Client: The target is ribosome maturation factor RimP: MSEHMENITEIVRSILDTFGFRLYDIHFNAVTRLLRVFIDREAGGITVEDCRKVSRQILRKLDGEDIVQGQYTLEVSSPGIERLLKRKEHYVWSVGKFIEVDCGVKKLRGYLRRAQGKHITIATDLGESKIPYKSIVKARVVEELEYGKRR
The starting minibinder is: GLSPAERQEREIRRRSEAITREGKRKGLSPDEIIRKISELLLELGFKGRVAPILHRKIDDNDEFDENGRKKRKATMKLRLIFGNNELILL

Here is the predicted structure of the unmutated complex.
């Protein structure tokens, strides 16, 4: 990431801190000139109004300091309920949630218990499984599987 | 027949488009229109993703701020995501 993108990221993070939000992910596509910001908070419940307010604050700050020159598009959103887990922070934040992990030829589902070190630990129907980060092809939170269990 | 989720998506499309058309006709700002749509989504319990989109252009009008610099303009759109489907408003 260039020093320019590090500067933009710090500005975005500073604004998010004032709202009590976390920066889930940030990306700038230089070809389409799209700055995409994904925001989150531990308690959840990011609304359209939250995204709108954050969008206006980010735009104002970037314009006021002339940080991004020329035309660009800013998109601010939540990653959604069934978010992708792309880096260690995402797994750490998702401890306690039900996740699906794709290890290539096999997919496993279970509650994420631990995300420390070089592996995650999930609780499946058959017991706990340790899965090294490097063996994970893709993972996501799965919120809609509230099971036919008693409620 | 449509599933409950498909019926909700249709209702959101219909009502959010109506809010947008009426808001534009009344001269409401994009921010005011999005606020009304936010209220609708909360009322209906929408669980999908939402994304305001701000497009920043260099204004080719000769409007200037208090510092003598050309004013920059932004347009706003709202993207609603229903699993594999989406709706773009404004």
């Amino acid at each position: 990431m260039s020093e320019h993108m590090e500067n933009i990221t710090e500005i975005v993070r500073s604004i998010l801190d004032t709202f009590g939000f976390r920066l889930y992910d940030i990306h700038f596509n230089a070809v389409t000139r799209l700055l995409r910001v994904f925001i989150d908070r531990e308690a959840g419940g990011i609304t359209v109004e939250d995204c709108r307010k954050v969008s206006r604050q980010i735009l104002r700050k970037l314009d006021g300091e002339d940080i991004v020159q020329g035309q660009y598009t800013l998109e601010v959103s939540s990653p959604g309920i069934e978010r992708l887990l792309k880096r260690k922070e995402h797994y750490v934040w998702s401890v306690g949630k039900f996740i699906e992990v794709d290890c290539g030829v096999k997919k496993l589902r279970g509650y994420l218990r631990r995300a420390q070190g070089k592996h995650i630990t999930i609780a499946t129907d058959l017991g706990e499984s340790k899965i090294p980060y490097k063996s994970i092809v893709k993972a996501r939170v799965v919120e809609e599987l509230e099971y036919g269990k008693r409620r | 027949g449509l599933s409950p989720a498909e019926r909700q998506e249709r209702e959101i499309r219909r009502r959010s488009e109506a809010i947008t058309r009426e808001g534009k006709r009344k001269g409401l700002s994009p921010d005011e229109i999005i606020r009304k749509i936010s209220e609708l989504l909360l009322e209906l319990g929408f669980k999908g993703r939402v994304a305001p989109i701000l497009h920043r252009k260099i204004d080719d009008n000769d409007e200037f701020d208090e510092n003598g610099r050309k004013k920059r303009k932004a347009t706003m759109k709202l993207r609603l995501i229903f699993g594999n489907n989406e709706l773009i408003l404004l």

Consultant: Every structure and effect here comes from comparing computer predictions, not from measurement.

Client: How does the first candidate, R49->Q + V50->H, compare with the starting binder in affinity?

Consultant: It is predicted to outperform it. On the binder's first strand, V50 rests against target V48, whereas H50 hydrogen-bonds to S78 and touches G80 in a target loop. Binder R49 contacts that loop from S77 to G80, but Q49 finds no steady partner. Histidine may suit this polar loop, though the mutations come together and neither can take the credit. Both carry forward into the template, the best design so far.

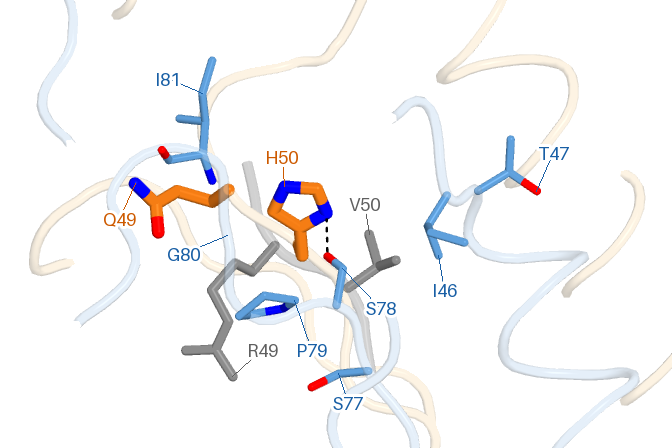
R49->Q + V50->H, with old side chains gray, new ones orange, and target residues including S77, S78 and G80 blue. Here and below, any dashes link polar atoms that lie close in one sampled model; some don't hold up in repeat predictions, and the text doesn't count them.

Client: Does P52->I leave binding unchanged?

Consultant: No, predicted binding goes up, and I52 joins the template. In the previous template, P52 on the first strand touches only target S77. I52 lies against C51, R52 and S55 of the target helix and pairs its backbone with target V76, while binder Q49 now reaches the target loop. Isoleucine favors strands and has the backbone NH that proline lacks, so it probably seats this strand better.

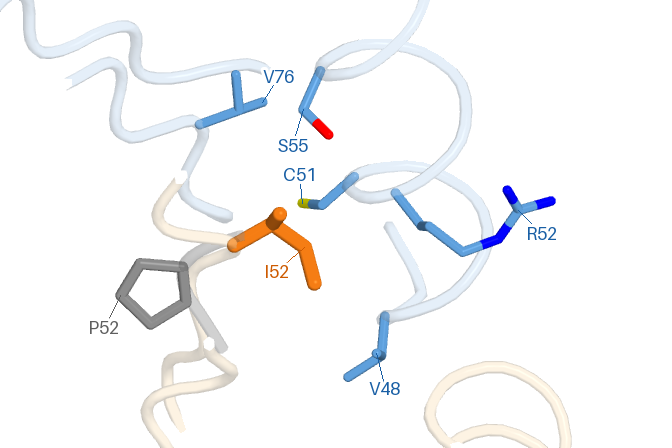
P52->I near target C51, R52, S55 and V76, with the old binder laid onto the new pose.

Client: Does I52->F leave binding intact?

Consultant: No, it impairs modelled binding. F52 keeps the same partners, but elsewhere binder R35, R72 and M76 lose their packing against target E49, D63 and R52, respectively. The larger ring may be nudging the surfaces apart. I52 stays.

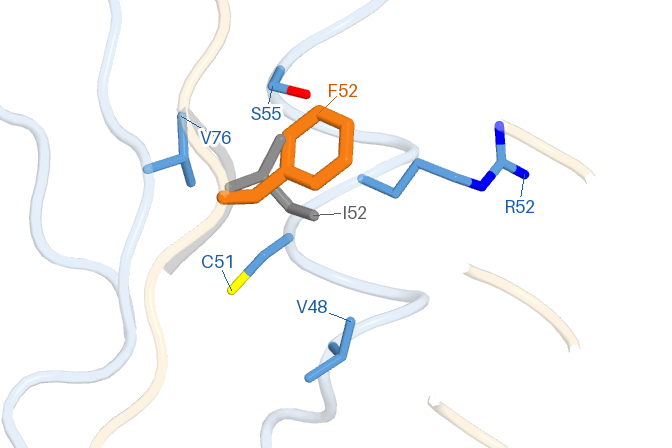
I52->F beside target C51, R52, S55 and V76.

Client: What would you anticipate from I34->A?

Consultant: Essentially no change in predicted binding. I34, on the binder's second helix, leans on target R52, while alanine only grazes R52 and V48. Binder M76 also loses contact with target R52 and R56, though binder L54 gains contact with the latter. Bulk at 34 appears dispensable, but a tie leaves the template as it is.

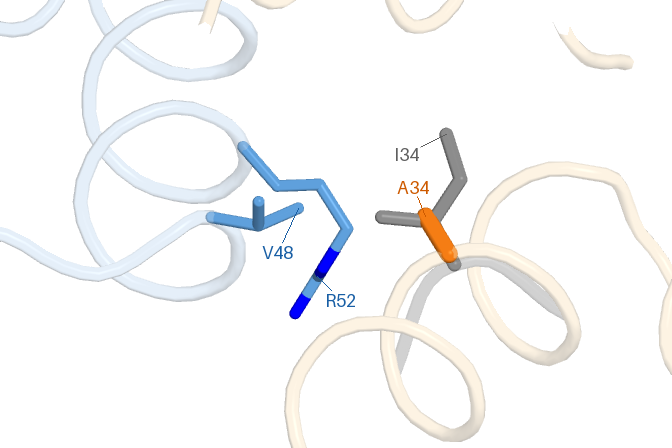
I34->A with target V48 and R52.

Client: Tell me plainly whether E39->D + H50->V helps or harms binding.

Consultant: Neither, really, in the predictions. Binder helix position 39 has no lasting target contact with either acid. H50 in this template hydrogen-bonds to the backbone of target I46, T47 and V48. Valine gives up those bonds, yet still touches V48 and keeps its own backbone bonds to target S77 and S78, which may be enough. Neither mutation is kept.

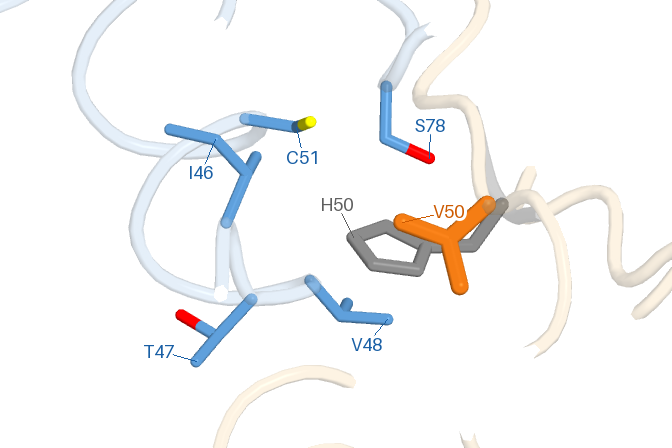
H50->V among target I46, T47, V48 and S78.

Client: Does L41->W enhance binding to the target?

Consultant: No, it is expected to reduce binding. Both side chains reach target V48 from the second helix, but with tryptophan, neighboring binder S38 no longer does. Several binder residues surround that valine, and I infer that the large indole crowds them.

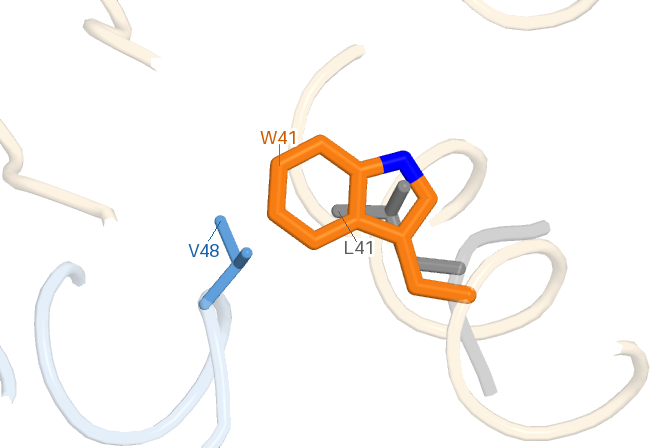
L41->W next to target V48.

Client: How does the L54->M candidate compare with the template in affinity?

Consultant: It is predicted to match it closely. L54, on the first strand, nestles against target S55, L59 and L74, whereas methionine lies along target R56. Both pair their backbone with target L74, which may explain why the shift in packing is tolerated.

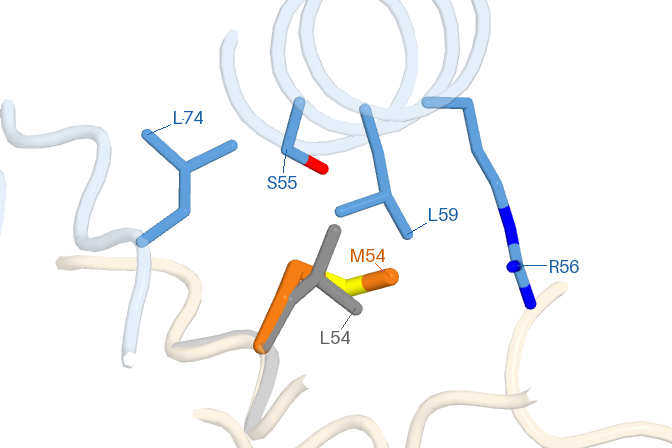
L54->M with target S55, R56, L59 and L74.

Client: Does K47->N leave binding unchanged?

Consultant: Yes, computed binding is about the same. K47 sits in a binder loop and only brushes target I81, and asparagine makes no consistent contact, so there seems little to lose.

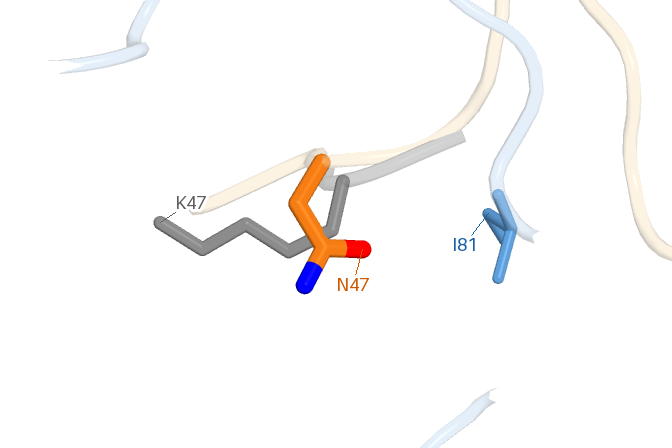
K47->N near target I81.

Client: Does H55->I leave binding intact?

Consultant: Yes, it is essentially untouched in the prediction. H55, on the first strand, hydrogen-bonds to target T73. Isoleucine's side chain cannot do that and merely skims target Y72 and T73. Either the bond contributes little, or isoleucine's preference for strands compensates.

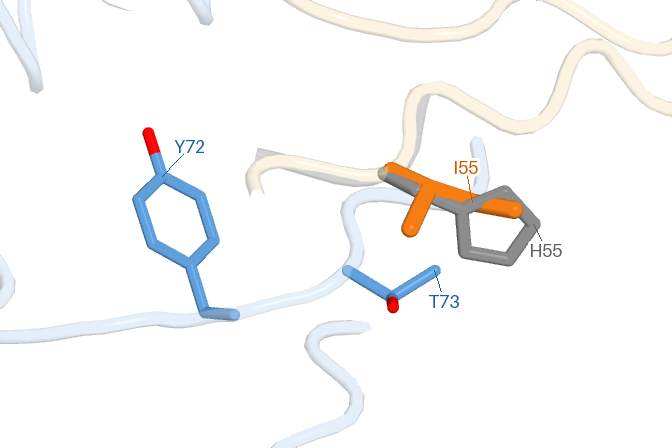
H55->I beside target Y72 and T73.

Client: What outcome would you expect from I53->F?

Consultant: Essentially no change in modelled binding. Binder I53 rests on E75 of the adjoining target strand. Phenylalanine covers target T73 too, and binder L54 picks up target R56. A ring laid over polar side chains probably buries too little hydrophobic surface to matter.

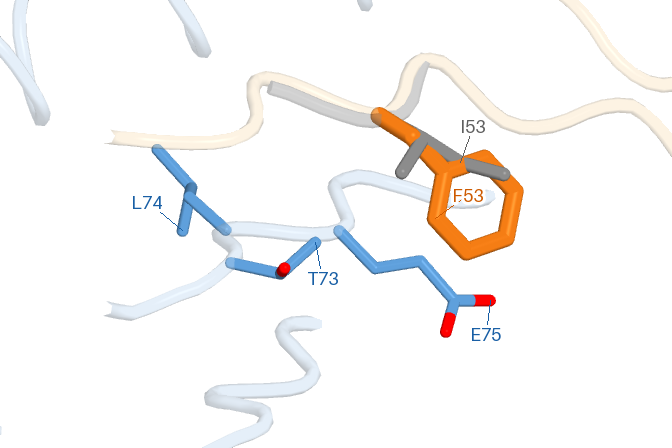
I53->F across from target T73, L74 and E75.

Client: Plainly, does R35->E help or harm?

Consultant: Neither, by prediction. R35, on the second helix, forms a salt bridge with target E49 but sits near the positive target R52. Glutamate still touches E49, now with a like charge. Relief of one repulsion may partly offset the new one, but the contacts don't fully explain why losing the bridge is tolerated.

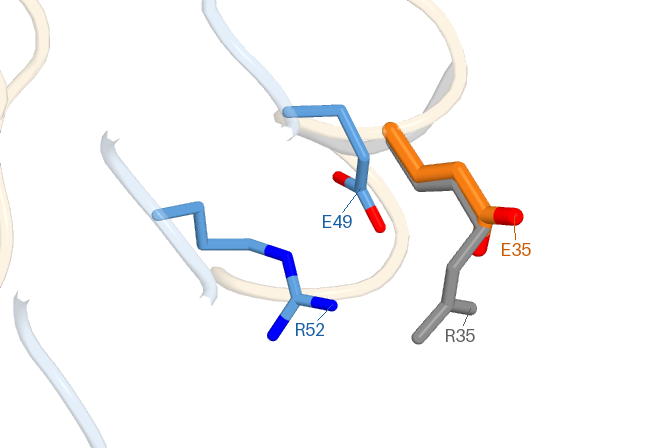
R35->E with target E49 and R52.

Client: Does R56->Q in the binder enhance binding?

Consultant: No, it sharply reduces predicted binding. At the end of the first strand, binder R56 lies against target L59 and Y72, forms a salt bridge with D63 and pairs its backbone with Y72. Glutamine loses all of that, bonding instead to target S55 and the backbone of L74. The changed backbone partner suggests that the strand slips without arginine's reach and charge.

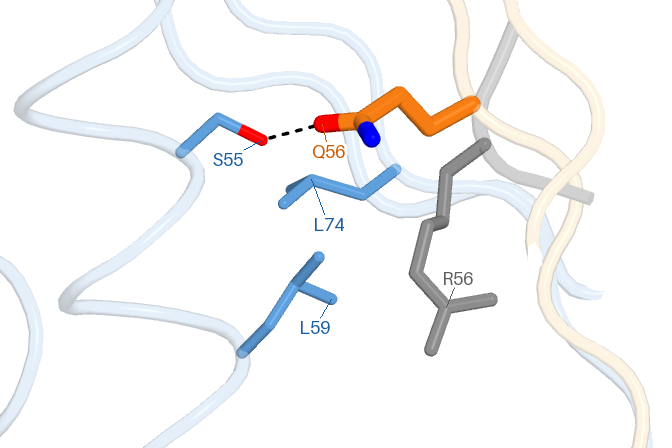
R56->Q near target S55, L59 and L74, with the old binder laid onto the new pose.

Client: How does R56->L + L78->W compare with the template?

Consultant: Its predicted affinity falls far short. Binder L56 preserves the contacts with target L59 and Y72, including the backbone bond, but loses D63. On the second strand, W78 touches target V48 as leucine does, while binder I34 and S38 lose contacts with the target helix. The missing salt bridge and crowding near V48 are both plausible causes, and this candidate cannot separate them.

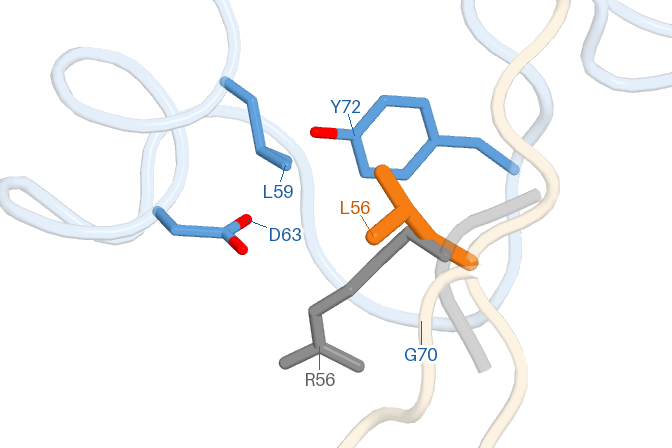
R56->L with target L59, D63, G70 and Y72.

Client: Does Q49->R + H50->V leave binding unchanged?

Consultant: Yes, as modelled, though it restores both starting residues. Like Q49, binder R49 contacts target S77, P79 and G80. It loses the bond to target S78 and adds a salt bridge with E75, close to the positive R36. Binder V50 again drops histidine's side-chain bonds and keeps the backbone ones. With I52 present, the Q49 and H50 pair seems to matter less than it does beside proline.

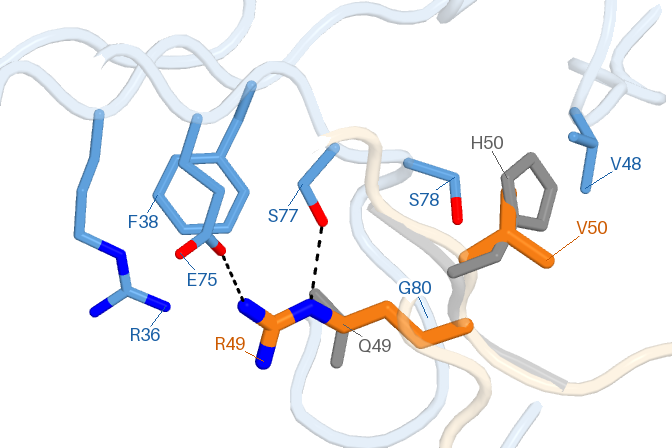
Q49->R + H50->V among target R36, V48, E75, S77 and S78.

Client: Does A51->Y leave binding intact?

Consultant: No, it is predicted to impair binding. A51, on the first strand, fits against target E75 and S77. Tyrosine keeps only S77, and the salt bridges change too, with binder R79 losing its link to target E75. The site probably has little room for a ring.

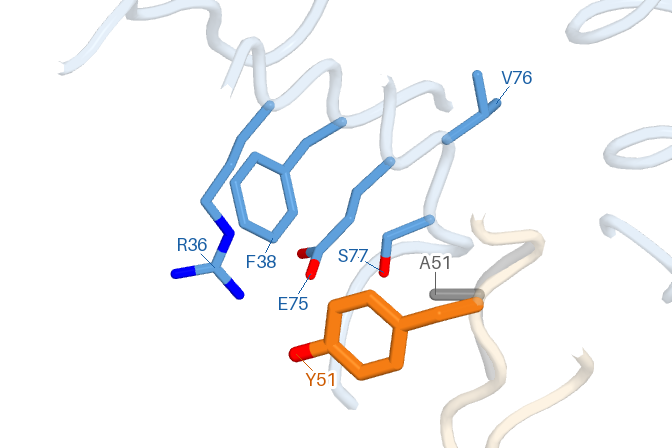
A51->Y near target R36, F38, E75 and S77.

Client: Which design ranks best overall?

Consultant: The template carrying R49->Q + V50->H + P52->I. It is predicted to bind far better than the start, with a confidently modelled interface. Its sequence is: GLSPAERQEREIRRRSEAITREGKRKGLSPDEIIRKISELLLELGFKGQHAIILHRKIDDNDEFDENGRKKRKATMKLRLIFGNNELILL

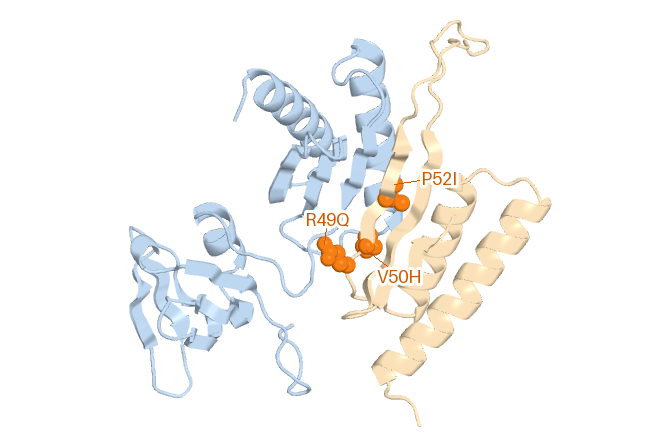
The whole final complex, with the target pale blue, the binder pale orange, and the side chains from R49->Q + V50->H + P52->I as orange spheres.

Client: What does this target want from a binder?

Consultant: The predictions favor a binder strand, positions 50 to 56, whose backbone pairs with the target from Y72 to S78. Along it they prefer a small residue at 51, isoleucine at 52 against the target helix, and arginine at 56, long enough to cross target L59 and charged to meet D63. Leucine or methionine serves at 54. Glutamine and histidine suit 49 and 50, though arginine and valine do about as well alongside I52. Binder positions 34, 35, 39, 47, 53 and 55 tolerate the mutations tried, without a predicted gain.

Around target V48, the predictions favor keeping leucine at binder 41 and, less certainly, at 78. They argue against large aromatic rings at 41, 51 and 52, and most strongly against giving up the binder's R56.